# A nanobody against lipopolysaccharide heptosyltransferase I

An aspartate stands out on a loop of this target, offering a negative charge beside a largely hydrophobic strand surface. The protein is lipopolysaccharide heptosyltransferase I from Neisseriaceae, possibly just one domain of it. All structures and binding effects here are computed; nothing has been measured.

Target sequence: MLSEATPIIRTIKIPPGFTPPENNYPHYRLLPVQTETGRFYCLFFYVTSKDFLILEPKIKRHLAIGKLAEFLKTATYTVYETVYE

Starting nanobody: QVQLVETGGGLVQAGGSLRLSCAASGNTFSRLNLGWFRQAPGKQRELVAAIFTSGSIYYADSVKGRFTISRDNTKGSVYLQMNSLKPEDTAVYYCAATYRSSEYEISLYWGRGTQVTVSS

In silico complex, binder last:
């Protein structure tokens, strides 16, 4: 069980060759994350192709979709999902 | 490793101001994309403001015109000046950093948070 006082540190692997789009900013992005316990997603918020933050480092897809639905009630941002082959 | 420590939270009357500070340890500060997030009880965590290595700045609509984010690369600190505070701004405020360590690796760091309470 995580201590509420412990900082959270995560390292996320990006697929080789990923290139963010030239337009449609800001946008959200779901990036698949492989773990031993299953597939999760990292939820990104991009302001430009080089300016981004991680909103959720490890989240199940259906939960991420629910969170995005709330965000999109007040915003018209594009959502991208990176496909990992 | 990066450690993030927030200070400056507290109790303030509506209409008042607070300045949050986040000290980042480590020698990679200038390469951090930095953000302030907040989470009120029973609500989802939300991005409030961000300042990027490019110099670009983002604000959530709910705080535009009232909050100002800034950074001091020499001190390794990021700040959130919060003016015209409303009870709706009550939350735990978290400093967070995203760092691209290589073409294929991104690290996320979170602080422990600081409580901001705005009374009516």
């Amino acid at each position: 069980m995580l201590s509420e006082a412990t900082p959270i540190i995560r390292t996320i692997k990006i697929p080789p060759g990923f290139t963010p789009p030239e337009n449609n900013y800001p946008h959200y992005r779901l990036l698949p994350v492989q773990t031993e316990t299953g597939r999760f997603y990292c939820l990104f918020f991009y302001v430009t192709s080089k300016d981004f933050l991680i909103l959720e480092p490890k989240i199940k897809r259906h939960l991420a979709i629910g969170k995005l639905a709330e965000f999109l009630k007040t915003a018209t941002y594009t959502v991208y999902e990176t496909v990992y082959e | 490793q990066v450690q993030l420590v927030e200070t400056g939270g507290g109790l303030v009357q509506a209409g008042g101001s607070l300045r949050l500070s986040c000290a980042a340890s480590g020698n990679t500060f200038s390469r951090l994309n930095l953000g302030w997030f907040r989470q009120a009880p029973g609500k989802q965590r939300e991005l409030v403001a961000a300042i990027f290595t490019s110099g670009s700045i983002y604000y959530a609509d709910s705080v535009k015109g009232r909050f100002t984010i800034s950074r001091d690369n020499t001190k390794g600190s990021v700040y959130l000046q919060m003016n015209s505070l409303k009870p709706e701004d009550t939350a735990v405020y978290y400093c967070a950093a995203t760092y691209r360590s290589s073409e294929y690796e991104i690290s996320l760091y979170w602080g422990r948070g600081t409580q901001v309470t705005v009374s009516s």

Numbering runs sequentially along each chain. The binder's CDR2 loop meets that aspartate, target Asp51, while CDR3 pairs its backbone with target Arg10, Ile12 and Ile14. Each candidate carries substitutions in the binder and is compared with the parent sequence, the best design so far.

## CDR2 and the target's Leu53 strand

Problem: Binder Ala50 only grazes target Leu53. What does Ala50→Ile do?

Solution: Predicted affinity falls sharply, and no reliable pose emerges. The small gap beside alanine probably cannot hold a branched side chain.

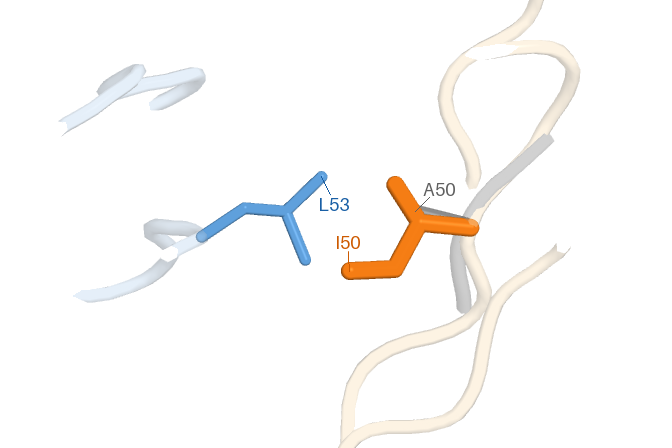
Ala50→Ile beside target Leu53, with the old side chain gray, the new one orange and target residues blue. Throughout, dashed lines are the polar contacts of just the one model drawn; the discussion ignores those that don't recur across predictions.

Problem: Binder Phe52 rests on target Val47, Asp51 and Phe52. Binder Thr98 contacts target Phe52, Leu53 and Ile54, hydrogen-bonding to the last one's backbone. How do Phe52→Leu and Thr98→Met fare together?

Solution: The candidate scores below the parent sequence, with no dependable pose. Losing a flat ring or lengthening residue 98 could each spoil the fit.

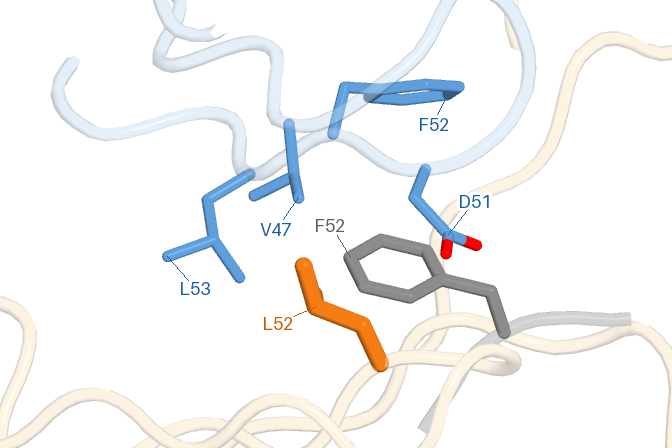
Binder Phe52→Leu with target Val47, Asp51, Phe52 and Leu53.

## The Pro16 and Asp51 loops of the target

Problem: Binder Tyr104 lies against target Pro16 and shares a backbone hydrogen bond with target Ile14. What follows from Tyr104→Phe?

Solution: Predicted affinity is essentially unchanged, and the parent sequence stays. Both contacts persist, suggesting that the hydroxyl adds little.

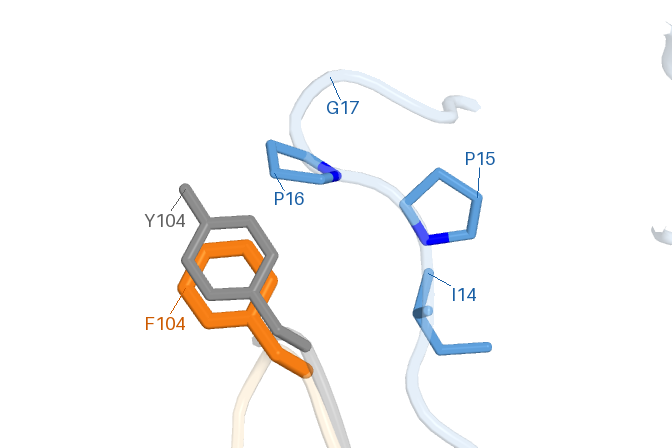
Tyr104→Phe with target Ile14, Pro15, Pro16 and Gly17.

Problem: Binder Ser56 hydrogen-bonds to target Asp51, and binder Thr98 sits on target Phe52, Leu53 and Ile54. What about Ser56→Arg with Thr98→Val?

Solution: The modelled interaction gets stronger, and both substitutions enter the parent sequence. Arg56 forms a salt bridge with target Asp51 and lies across target Val47 and Thr48. Val98 keeps threonine's packing without its hydrogen bond. Charge pairing and a nonpolar group of threonine's size both plausibly help, but their effects cannot be separated.

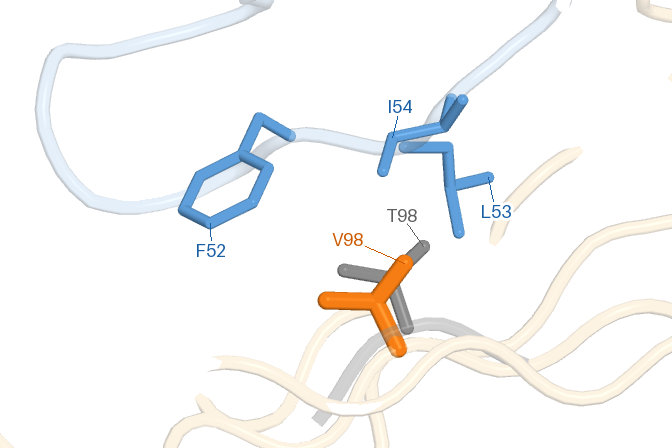
Thr98→Val against target Phe52, Leu53 and Ile54.

Problem: Binder Ser54 also hydrogen-bonds to target Asp51. How does Ser54→Pro compare?

Solution: Predicted affinity falls. Proline hardly reaches the aspartate and has neither a hydroxyl nor a backbone NH to donate, which likely explains the loss.

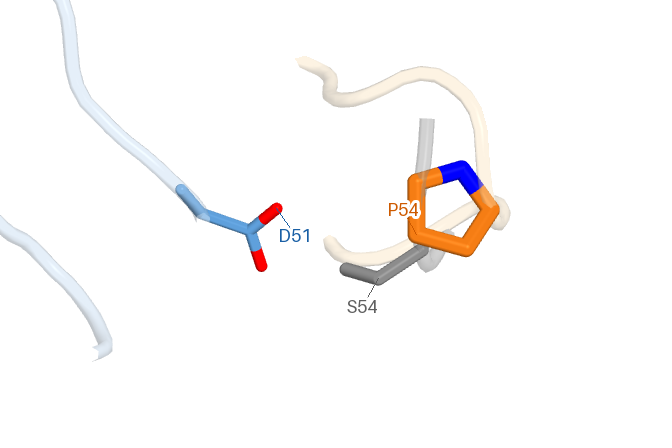
Ser54→Pro beside target Asp51.

Problem: Binder Phe52 now contacts target Val47, Asp51, Phe52 and Leu53, while binder Val98 covers target Phe52, Leu53 and Ile54. What happens with Phe52→Tyr and Val98→Leu?

Solution: This pair scores far below the parent sequence and yields no trustworthy pose. Both side chains grow, so crowding at either site is a reasonable guess.

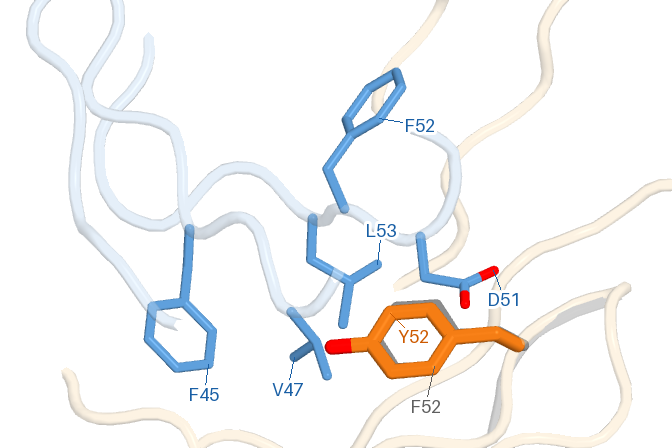
Binder Phe52→Tyr, laid onto the earlier design's pose, with target Phe45, Val47, Asp51, Phe52 and Leu53.

Problem: Binder Ser54 bonds to target Asp51, and binder Tyr58 covers target Phe45 and Val47. What comes of Ser54→Thr with Tyr58→Val?

Solution: The modelled interaction gets weaker. Both residues keep their partners, but binder Arg56 loses its salt bridge and binder Leu47 leaves target Leu53. Valine may cover the hydrophobic patch less well, or threonine's methyl may disturb the loop.

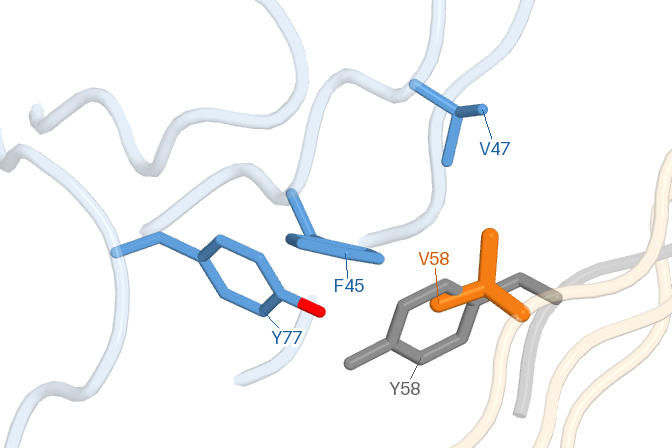
Tyr58→Val with target Phe45, Val47 and Tyr77.

Problem: Binder Ala50 skims target Leu53, while binder Tyr104 contacts target Pro15 and Pro16 and pairs with the Ile14 backbone. Where do Ala50→Gly and Tyr104→His lead?

Solution: Predicted affinity holds about level, and neither is kept. Glycine still skims target Leu53, and histidine retains the Ile14 bond and Pro16 contact. A tiny residue at 50 and a different ring at 104 appear acceptable.

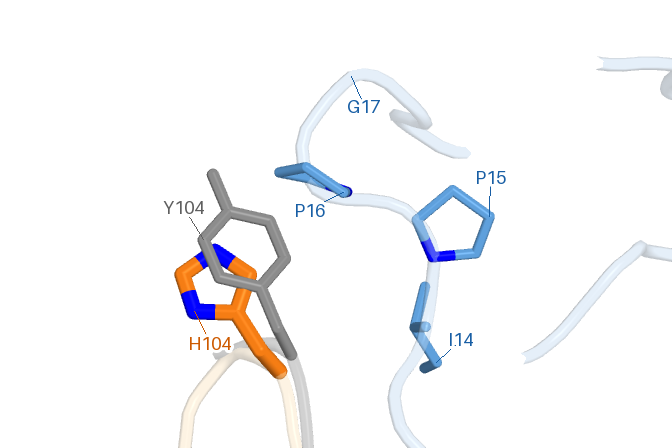
Tyr104→His with target Ile14, Pro15, Pro16 and Gly17.

## CDR3 along the target's Arg10 strand

Problem: Binder Ser107 hydrogen-bonds to the backbone of target Arg10. What is the effect of Ser107→Glu?

Solution: The candidate scores about even with the parent sequence, which stays. Glutamate merely brushes target Arg10 and Thr11, forming no salt bridge. The serine's bond seems dispensable.

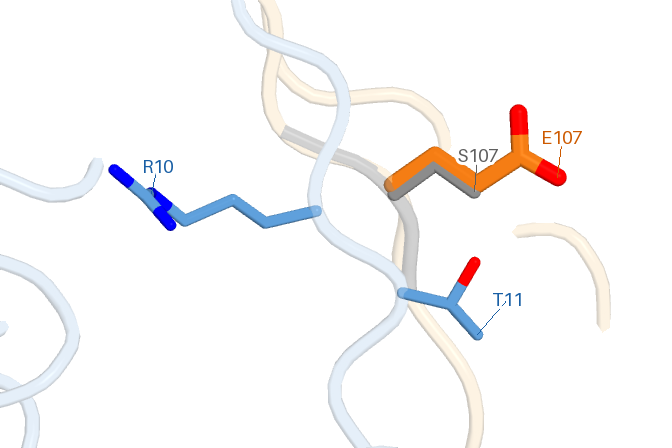
Ser107→Glu near target Arg10 and Thr11.

Problem: In the parent sequence, binder Leu108 pairs with the backbone of target Ile9 and contacts target Ile54 and Pro57. What does Leu108→Asn bring?

Solution: Predicted affinity rises, and Asn108 is carried forward. Its backbone pairs with target Arg10, and it keeps the Ile54 contact while releasing Pro57. Binder Tyr109 settles onto target Ile9. Better strand alignment may be responsible, though leucine also paired with Arg10 in the starting design.

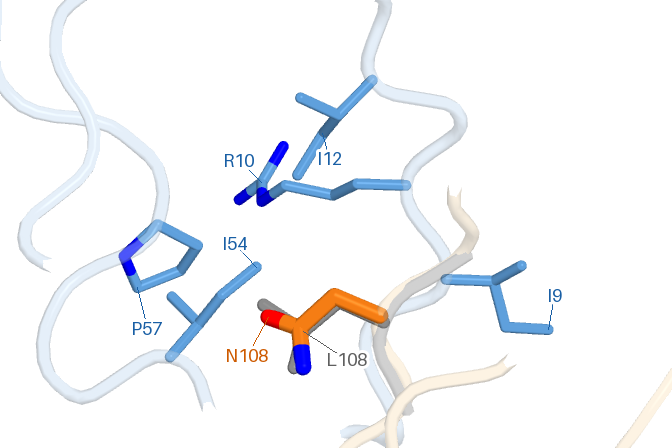
Leu108→Asn with target Ile9, Arg10, Ile12, Ile54 and Pro57.

Problem: Binder Tyr104 engages target Ile14 and Pro16, and binder Tyr109 rests on target Ile9. How does the interface respond to Tyr104→Ile and Tyr109→Leu?

Solution: The modelled interaction becomes much weaker. The pose shifts: Ile104 just grazes target Leu31, Leu109 finds no lasting partner, and binder Ile106 loses its backbone bond to target Ile12. One or both rings may hold CDR3 along the strand.

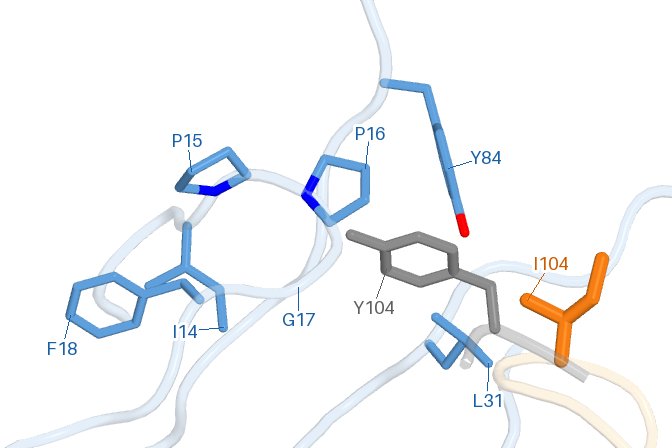
Tyr104→Ile with target Ile14, Pro15, Pro16, Gly17, Phe18, Leu31 and Tyr84.

Problem: Binder Arg56 lies over target Val47 and Thr48 and forms a salt bridge with Asp51. Binder Asn108 engages target Arg10 and Ile54. What results from Arg56→Lys with Asn108→Leu?

Solution: Predicted affinity falls. Lysine keeps target Val47 and Thr48 but misses the salt bridge, perhaps for want of arginine's reach. Leucine returns to pairing with target Ile9. Because this reverses an earlier gain, lysine's own cost is uncertain.

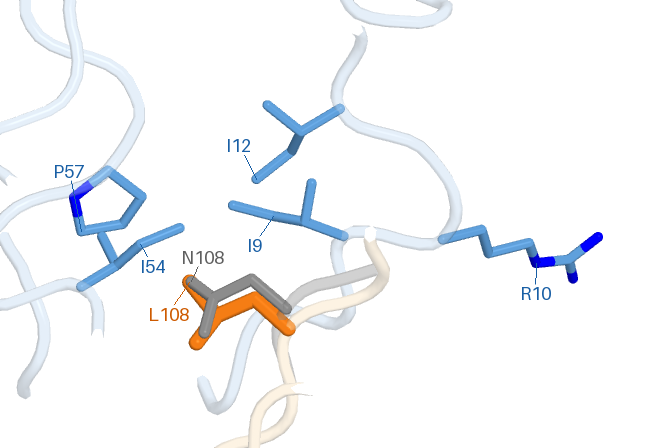
Asn108→Leu with target Ile9, Arg10, Ile12, Ile54 and Pro57.

## Around target Phe52, Leu53 and Ile54

Problem: Binder Ala50 sits just off target Leu53, and binder Phe52 contacts target Val47, Asp51, Phe52 and Leu53. What do Ala50→Arg and Phe52→Ile produce?

Solution: Predicted affinity drops steeply, leaving no credible pose. A bulky charge at 50 would fit poorly if space is tight, though losing the ring may also contribute.

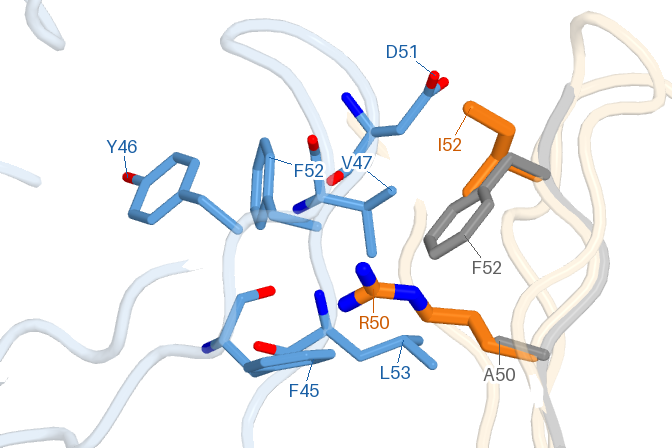
Binder Ala50→Arg and Phe52→Ile, laid onto the earlier design's pose, with target Phe45, Tyr46, Val47, Asp51, Phe52 and Leu53.

Problem: Binder Arg100 leans on target Phe52, and binder Asn108 engages target Arg10 and Ile54. How do Arg100→Gln and Asn108→Tyr compare?

Solution: The modelled interaction is about as strong as before, so the parent sequence stands. Gln100 still meets target Phe52. Tyr108 preserves the backbone bond and contacts target Arg10, Ile54 and Pro57, so this position apparently has room for a ring.

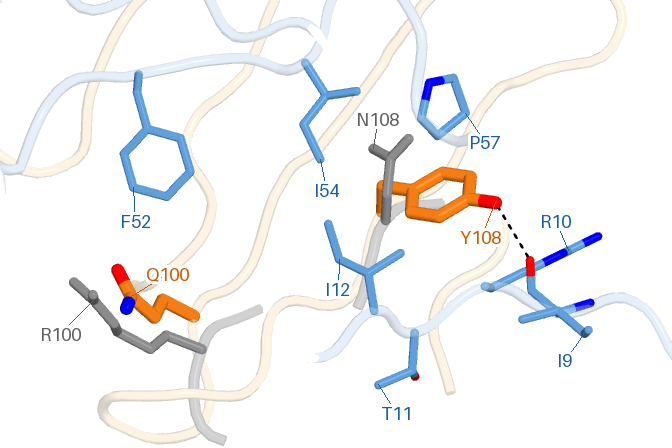
Arg100→Gln and Asn108→Tyr with target Arg10, Phe52, Ile54 and Pro57.

Problem: Binder Ile57 has no persistent target contact, while binder Arg100 touches target Phe52. What about Ile57→Thr with Arg100→Gln?

Solution: The candidate scores above the parent sequence and replaces it. Thr57 stays clear of the target, and Gln100 only brushes target Phe52. Elsewhere, binder Asn33 gains a hydrogen bond to the backbone of target Lys50, and binder Gln44 gains one to target Lys67, while some hydrophobic packing is lost. The substituted residues' contacts do not explain the gain, and neither is tested alone.

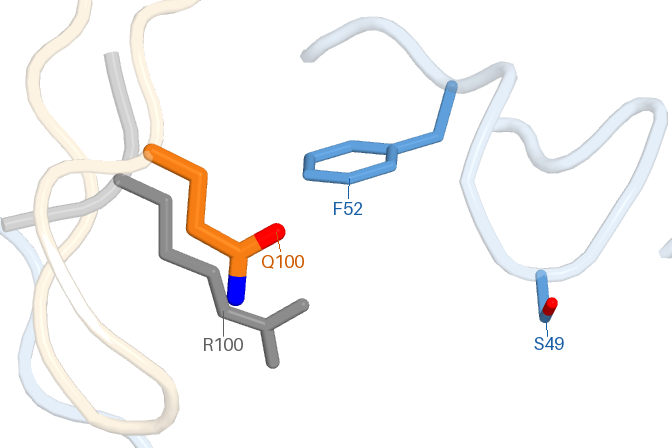
Arg100→Gln near target Ser49 and Phe52.

Problem: Binder Ala50 still grazes target Leu53, and binder Asn108 engages target Arg10 and Ile54. What follows from Ala50→Met with Asn108→Lys?

Solution: The modelled interaction gets far weaker, and no convincing pose is found. Crowding at 50 would match the isoleucine result, although lysine near target Arg10 could add repulsion.

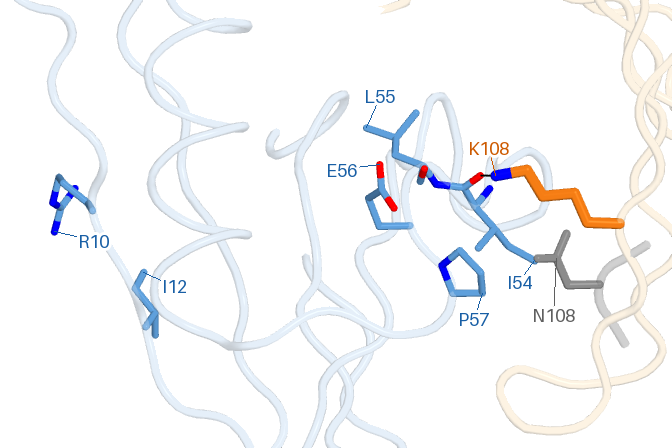
Asn108→Lys with target Arg10, Ile12, Ile54, Leu55, Glu56 and Pro57.

## The assembled interface

The best design carries Ser56→Arg, Ile57→Thr, Thr98→Val, Arg100→Gln and Leu108→Asn. Its predicted affinity is far above that of the start, and its interface is modelled with confidence.

Final nanobody: QVQLVETGGGLVQAGGSLRLSCAASGNTFSRLNLGWFRQAPGKQRELVAAIFTSGRTYYADSVKGRFTISRDNTKGSVYLQMNSLKPEDTAVYYCAAVYQSSEYEISNYWGRGTQVTVSS

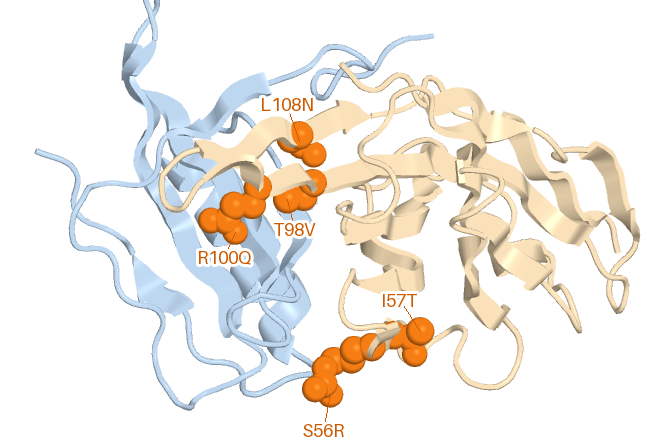
The whole final complex, with the target pale blue, the binder pale orange and side chains that differ from the start as orange spheres.

## What this target wants

Around target Asp51, the predictions favor a hydrogen-bond donor such as serine at binder position 54 and arginine at 56. On the hydrophobic surface of target Phe45, Val47 and Phe52 through Ile54, they favor binder Phe52, Tyr58 and a compact Val98. Apart from position 54, these preferences rest on paired substitutions.

Along the target's Arg10 strand, the favored designs pair backbones through binder positions 104, 106 and 108, with a ring at 104, asparagine at 108 (tyrosine appears tolerable) and Tyr109 against target Ile9. Binder Glu105, paired with target Lys13, and the hydrophobic binder Phe37, Leu47 and Ile106 also carry the interface but remain untested.

The predictions argue against anything larger than alanine at binder position 50, proline at 54, and removing both rings at 104 and 109. Lengthening residue 98 while replacing binder Phe52 is also disfavored.